# Mutating a minibinder against a bacterial OmpA family protein

The target is a bacterial OmpA family protein.

Target sequence: MRDSDGDKILDPDDKCVDKPENRNGFEDTDGCPDELPAAVTRFTGVIKGIYFDLGKATIKPTSKKTMDGTVKVLKDFPDLRVEIVGHTDNTGSREVNVDLSRRRAESVRDYLVGAGISPERLQTRGAGPDEPIADNTTSKGRAINRRIEYKLLTE

Starting binder: MRERFLEILKKYKTKEDAKAALQQALRELDQSVTNKEGKESEFKKVDAYIKLAKELLNEWAAEQ

Backbone model:
């Protein structure tokens, strides 16, 4: 499969092939990227447990456990950079929802900064209703769309 | 919940105002069902209340 003696930095086309006389894998064998740690994988995407009141951007105190968990992951993995994206369902004014979702993402960022996370690691965006992942015509779908997402930044 | 919707309808003279008031009440109910697993029956209740509110609004408007 892969030829991977770690001293061959000029062999870029075989990084993930299976030549087992050496080693394979990104860091251990031939520089192929390894899977993200499970804690990071579970951390990204839709985040359950961050709560707001209707029309408000203040993070409710019942969110503390989730927010502390976010802080821990970002401290345990100091190279992570994250985009925080707020989302709404499609009810009400789009302009209001874009603004509300942006302010909610900023509240999450501000919590993390207050807990010691460097602001340079954090970006925020309000997507409003524009990026649904569920059916807005049902109560369940709207609840799913009202969410915060963490997206890893690669650069 | 029927009786609550009927009380809302009594306050208004136009379909547009009555619809807006019902939509606000429904939004409050809808948001109360968030972020819990196993909530399928509660989501179905809210969907049923939305259907009921539409039926009551149409019946009320036809009587005006």
């Amino acid at each position: 499969m892969r030829d991977s003696d770690g001293d061959k930095i000029l062999d870029p086309d075989d990084k993930c092939v299976d030549k087992p006389e050496n080693r394979n894998g990104f860091e251990d064998t031939d520089g192929c990227p390894d899977e993200l740690p499970a804690a990071v994988t579970r951390f990204t995407g839709v985040i359950k447990g961050i709560y707001f009141d209707l029309g408000k951007a203040t993070i409710k105190p019942t969110s503390k456990k989730t927010m502390d968990g976010t802080v821990k992951v970002l401290k345990d993995f100091p190279d992570l950079r994250v985009e925080i994206v707020g989302h709404t369902d499609n009810t009400g004014s789009r302009e209001v929802n874009v603004d509300l979702s942006r302010r909610r993402a900023e509240s999450v960022r501000d919590y993390l900064v207050g807990a010691g996370i460097s602001p340079e690691r954090l970006q925020t965006r309000g997507a409003g209703p524009d990026e649904p992942i569920a059916d807005n015509t049902t109560s369940k779908g709207r609840a799913i769309n009202r969410r915060i997402e963490y997206k890893l930044l690669t650069e | 919940m029927r009786e609550r919707f009927l009380e809302i309808l009594k306050k208004y003279k136009t379909k547009e105002d009555a619809k807006a008031a019902l939509q606000q009440a429904l939004r409050e109910l809808d948001q109360s069902v968030t972020n819990k697993e196993g909530k399928e029956s509660e989501f179905k209740k809210v969907d049923a209340y939305i259907k009921l509110a539409k039926e009551l609004l149409n019946e009320w408007a036809a009587e005006q």

All structures and binding changes here are computed predictions, unconfirmed by measurement.

## Position 31 and the target's basic residues

Binder mutations Q to L at position 31 and E to H at position 40 — predicted effect: unfavorable for binding. In the parent, Q31 on helix 2 rests against target L54, and E40 on helix 3 forms a salt bridge with target K140. The mutant cannot be placed reliably, and either mutation could be responsible.

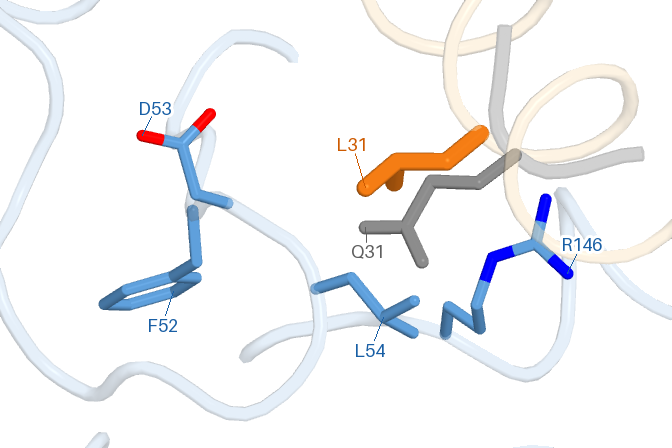
Q to L at position 31 near target L54 and R146, with the old side chain gray, the new one orange and target residues blue. In every panel, a dashed line is a polar contact in that particular model; the description keeps to bonds found in a majority of the models.

Per the model, Q to N at position 23, Q to E at position 31 and I to H at position 50 together probably enhance recognition of the target. E31 keeps target L54 and adds a salt bridge to target R146. H50 hydrogen-bonds to target R142, which isoleucine only grazes, while N23 makes no stable contact. Polar partners plausibly suit these arginines, though no mutation is isolated. This mutant becomes the parent.

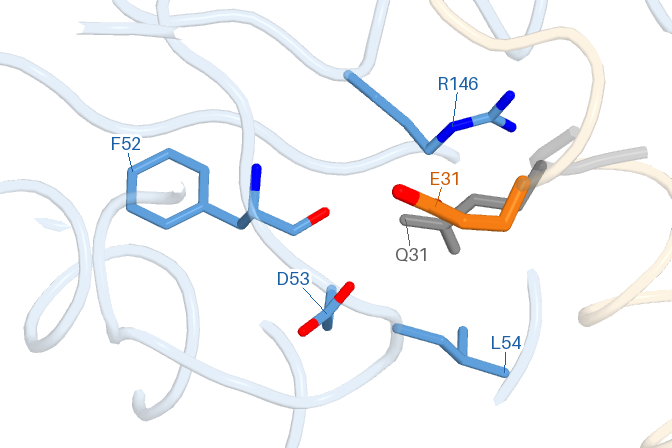
Q to E at position 31, beside target L54 and R146.

E to Q at position 31, E to K at position 40 and H to N at position 50: a far worse predicted binder. No dependable pose emerges. The acids paired with target R146 and K140 are gone, and the new lysine may repel the latter. Asparagine may also miss histidine's bond to target R142.

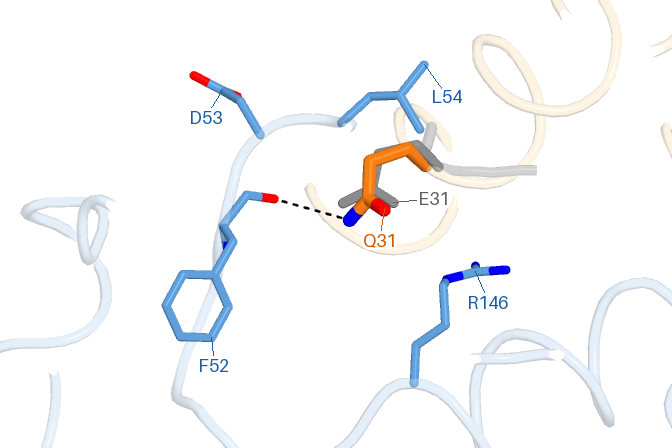
E to Q at position 31, beside target L54 and R146.

Predicted binding with R to Y at position 27, E to D at position 31 and V to M at position 46 worsens sharply. The parent's residues touch target T91, L54 and S139, respectively. The shorter aspartate might fall short of target R146, but the pose is too uncertain to tell.

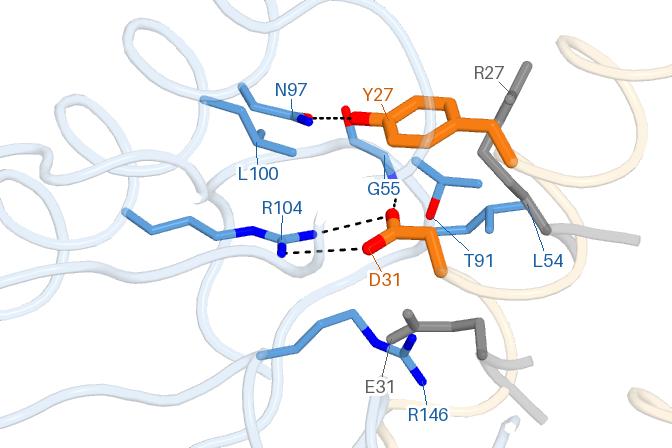
E to D at position 31 and R to Y at position 27, with target L54, T91 and R146.

## Helices 2 and 3 against target S139, Y51 and L54

The binder bearing V to G at position 46 is expected to engage the target less tightly than the parent does. Valine sits against target S139, whereas glycine only brushes it and target R142. The binder shifts, gaining some bonds but leaving target Y51 and K48. Lost packing and glycine's tendency to loosen helices may both contribute.

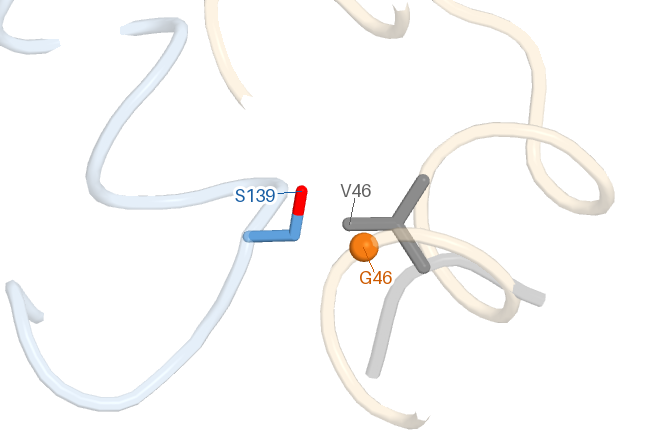
V to G at position 46, beside target S139.

Mutations E to W at position 31, N to K at position 35 and F to T at position 43 — predicted effect: strongly unfavorable for binding. The mutant has no trustworthy placement. It gives up the acid facing target R146, alters the contact with target Y51, and removes the ring lying across target S139, K140 and A143.

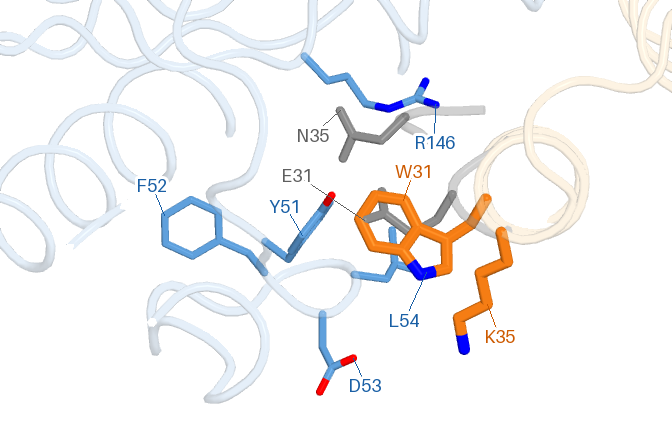
E to W at position 31 and N to K at position 35, with target Y51, L54 and R146.

Per the model, N to Q at position 35 with V to G at position 46 probably impairs recognition severely. The parent's contacts with target Y51 and S139 cannot be traced in the uncertain pose. G46 is already unfavorable alone, so this says little about glutamine by itself.

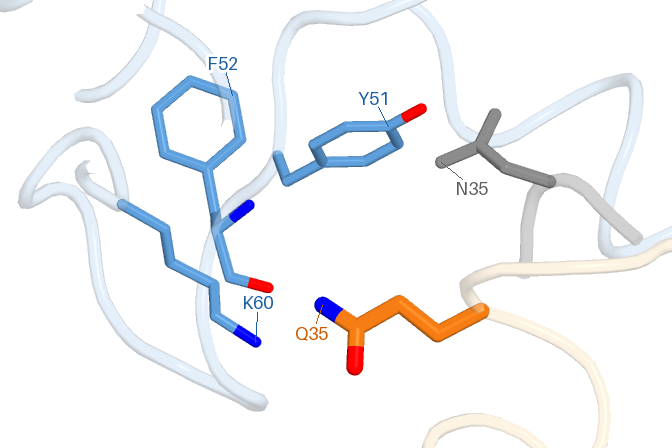
N to Q at position 35, with the mutant laid onto the parent's pose near target Y51, F52 and K60.

R to T at position 27, D to Q at position 47 and H to E at position 50: a much worse binder in the model. In the parent, R27 touches target T91, D47 hydrogen-bonds to the backbone of target S139, and H50 bonds to target R142. Without a credible mutant pose, the cause stays open.

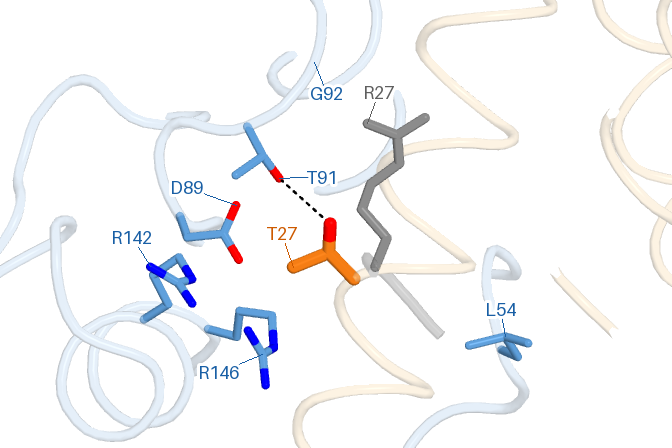
R to T at position 27, near target D89, T91 and R142.

Computed binding with E to L at position 28 and N to L at position 35 worsens. L28 keeps the contact with target L54, while residue 35 moves from target Y51 to target A143 and I144. The binder shifts, and E31 and T34 lose their polar bonds to target R146, which may outweigh the new contacts.

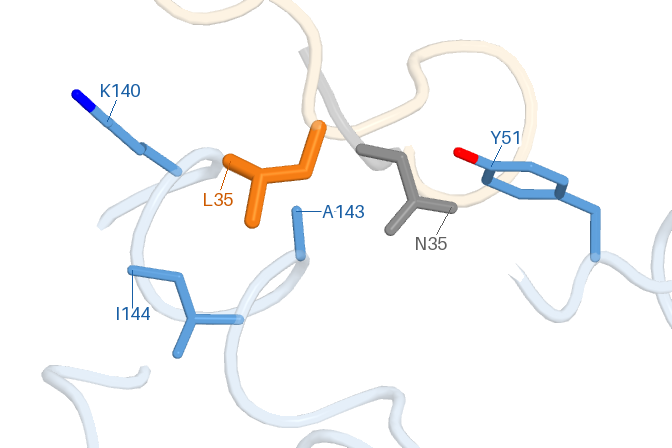
N to L at position 35, with target Y51, A143 and I144.

The binder bearing N to Y at position 35 and H to Q at position 50 is predicted to engage the target less tightly than the parent does. Q50 preserves the hydrogen bond to target R142. Y35 leaves target Y51 for target K140, A143 and I144, and E31 and T34 again lose their bonds to target R146. A bulky, largely nonpolar residue here may pull helix 2 out of place.

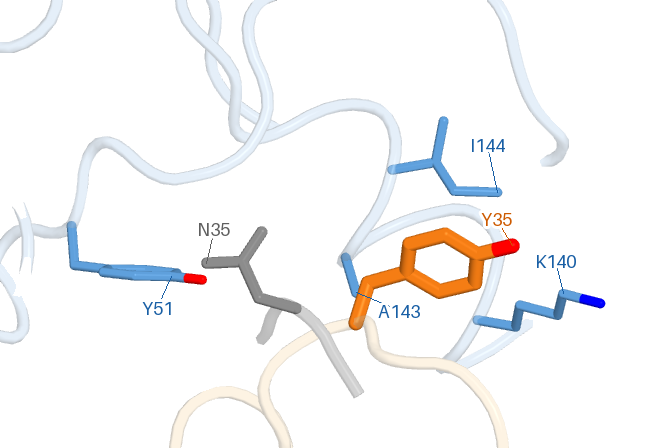
N to Y at position 35, with target Y51, K140, A143 and I144.

Mutation E to L at position 28 alone — predicted effect: unfavorable for binding. Glutamate lies against target L54, but leucine hardly reaches it, despite the apparent hydrophobic match. E31 also switches its salt bridge from target R146 to target R104. The contacts do not settle which change matters.

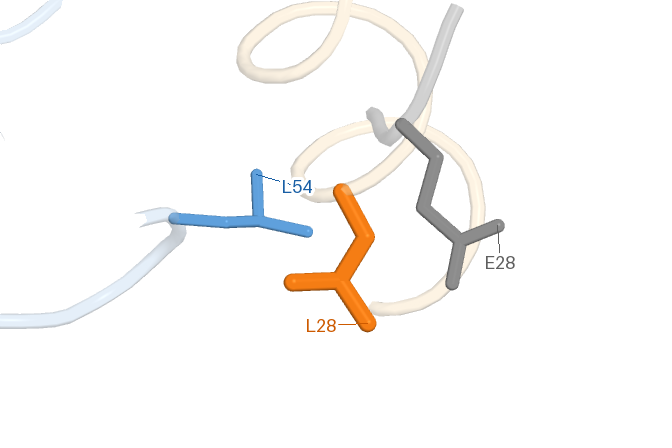
E to L at position 28, beside target L54.

Per the model, F to E at position 43, V to N at position 46 and D to L at position 47 probably impair recognition greatly. All three parent residues meet target S139, and the mutant finds no reliable pose. It plausibly reverses the chemistry needed: two nonpolar residues turn polar, while leucine's side chain cannot accept a backbone hydrogen bond.

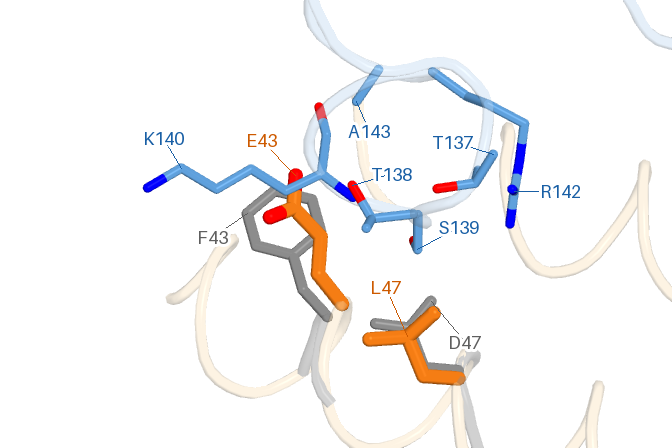
F to E at position 43 and D to L at position 47, laid onto the parent's pose near target S139, K140 and A143.

## Position 34 and its surroundings

T to E at position 34: a better predicted binder. Threonine hydrogen-bonds to target R146, whereas the longer glutamate lies against target Y51 and forms a salt bridge with target K60. E31 loses its salt bridge to target R146 but gains a bond to the backbone of target G55. Reach and negative charge probably explain the gain, and this mutant becomes the parent.

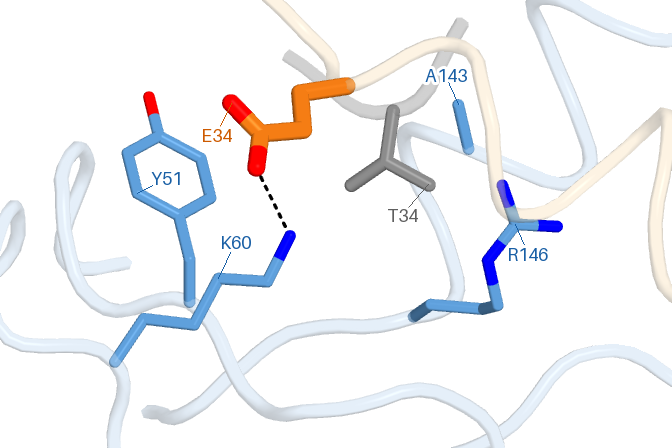
T to E at position 34, with target Y51, K60 and R146.

Modelled binding with R to S at position 27 and N to L at position 35 worsens. S27 still touches target T91, and L35 keeps asparagine's contacts with target A143 and I144 while adding target K140. These contacts do not explain the decline.

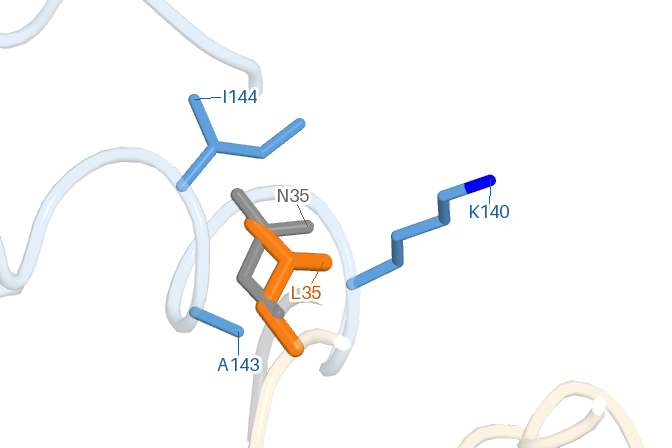
N to L at position 35, with target K140, A143 and I144.

The binder bearing D to V at position 30 and F to V at position 43 is expected to engage the target far less tightly than the parent does. Its placement is unresolved. Valine cannot replace the salt bridge from D30 to target R142, and offers less surface than F43 to target S139, K140 and A143.

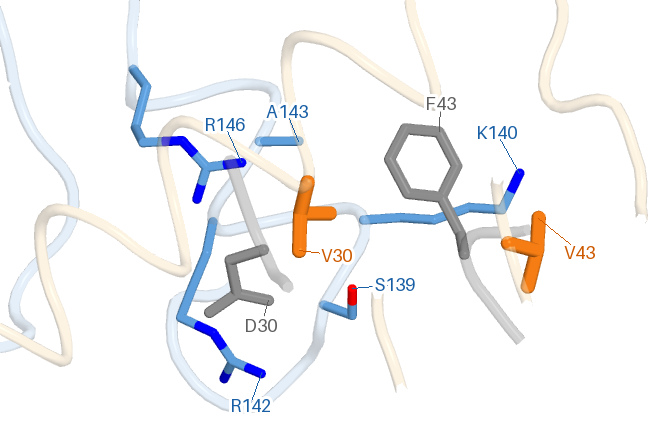
D to V at position 30 and F to V at position 43, with target S139, K140, R142 and R146.

Mutations E to D at position 28 and E to G at position 34 — predicted effect: strongly unfavorable for binding. D28 still meets target L54, but G34 loses target Y51 and K60 and only skims target A143 and R146. The missing E34 side chain is the likelier cause.

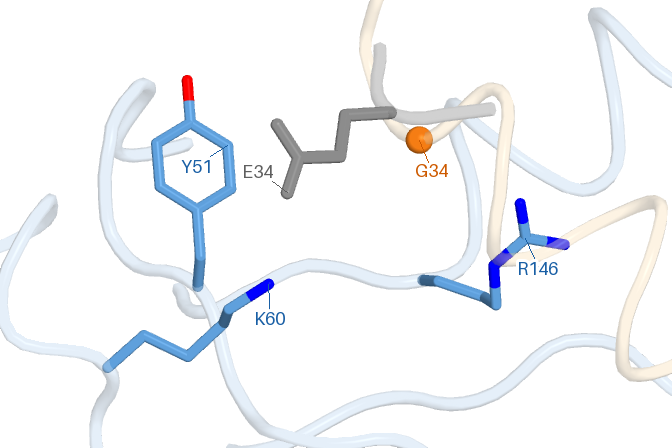
E to G at position 34, with target Y51, K60 and R146.

Per the model, E to A at position 34 alone probably impairs recognition severely. Alanine also loses target Y51 and K60, and the bond from E31 to target G55 disappears. Because alanine favors helices, the loss points to glutamate's interactions more than to backbone flexibility.

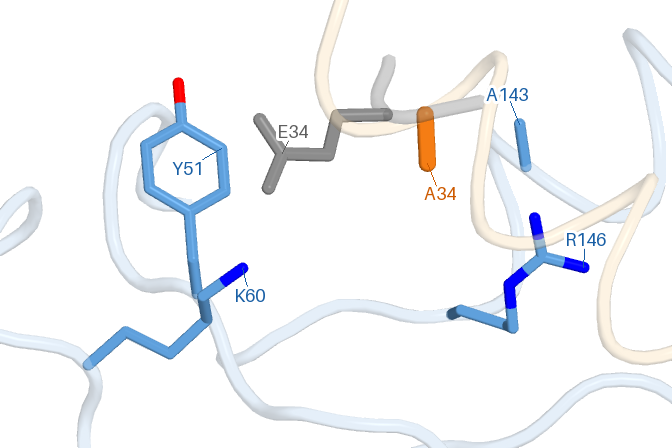
E to A at position 34, with target Y51, K60 and R146.

## The end of helix 2

E to L at position 28 and N to Q at position 35: a better binder in the model. L28 keeps contact with target L54. Where asparagine leans on target A143 and I144, the longer glutamine hydrogen-bonds to target K60 and the backbone of target F52. N23 and R27 also gain packing, while E34 leaves target Y51. Both mutations appear in unfavorable mutants of the T34 parent, so context seems to matter, and neither earns sole credit. This mutant becomes the parent.

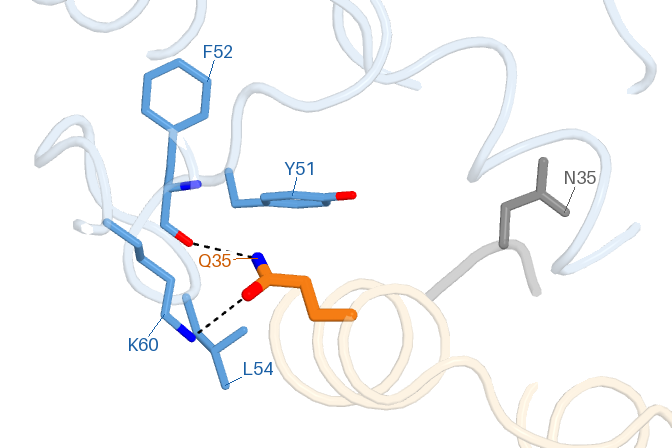
N to Q at position 35, with the old binder laid onto the new pose near target Y51, F52 and K60.

Predicted binding with K to Y at position 36 and V to G at position 46 worsens greatly. K36 has no lasting contact, whereas Y36 touches target A143 and I144 and bonds to the former's backbone. Residue 46 scarcely meets the target either way, but D30 loses its hydrogen bond to target S139 and its packing against target R142. Glycine may weaken helix 3, though tyrosine could also contribute. The parent stays.

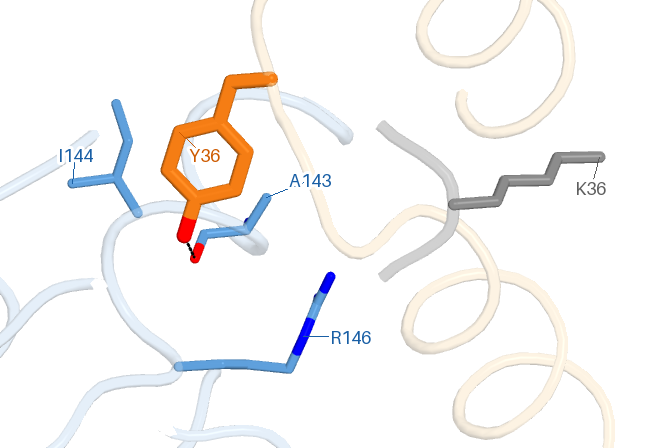
K to Y at position 36, with the old binder laid onto the new pose near target A143, I144 and R146.

## The whole interface

The best design is that last parent, predicted to bind far better than the start. Its mutated residues are N23, L28, E31, E34, Q35 and H50.

Final binder: MRERFLEILKKYKTKEDAKAALNQALRLLDESVEQKEGKESEFKKVDAYHKLAKELLNEWAAEQ

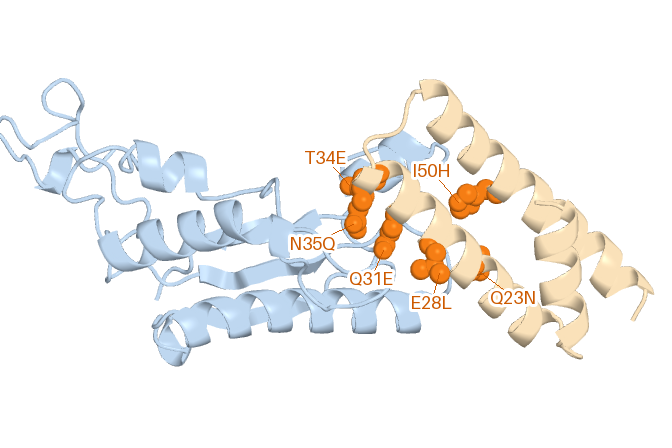
The final complex, with the target pale blue, the binder pale orange and side chains that differ from the start as orange spheres.

The predictions favor acids on helix 2 facing the target's arginines. In the final pose, binder D30, E31 and E34 pair with target R142, R104 and R146, respectively. Glutamate at position 34 has the clearest support, although its partner changes between poses. Alongside it, the favored combination is a long amide at position 35 for target F52 and K60, and leucine at position 28 against target L54. Binder R27 adds hydrogen bonds to target T91 and N97.

On helix 3, the favored design keeps an acid at position 40 for target K140, an aromatic ring at 43 against target S139 and K140, aspartate at 47 for the backbone of target S139, and a hydrogen-bonding residue at 50 for target R142. These preferences come from combined mutations and are less certain.

The predictions disfavor glycine at position 46, glycine or alanine at 34, and the tested combinations that put leucine or tyrosine at 35 or remove D30, E31, E40 or D47. Added contacts do not ensure better predicted binding, especially when existing polar bonds are lost.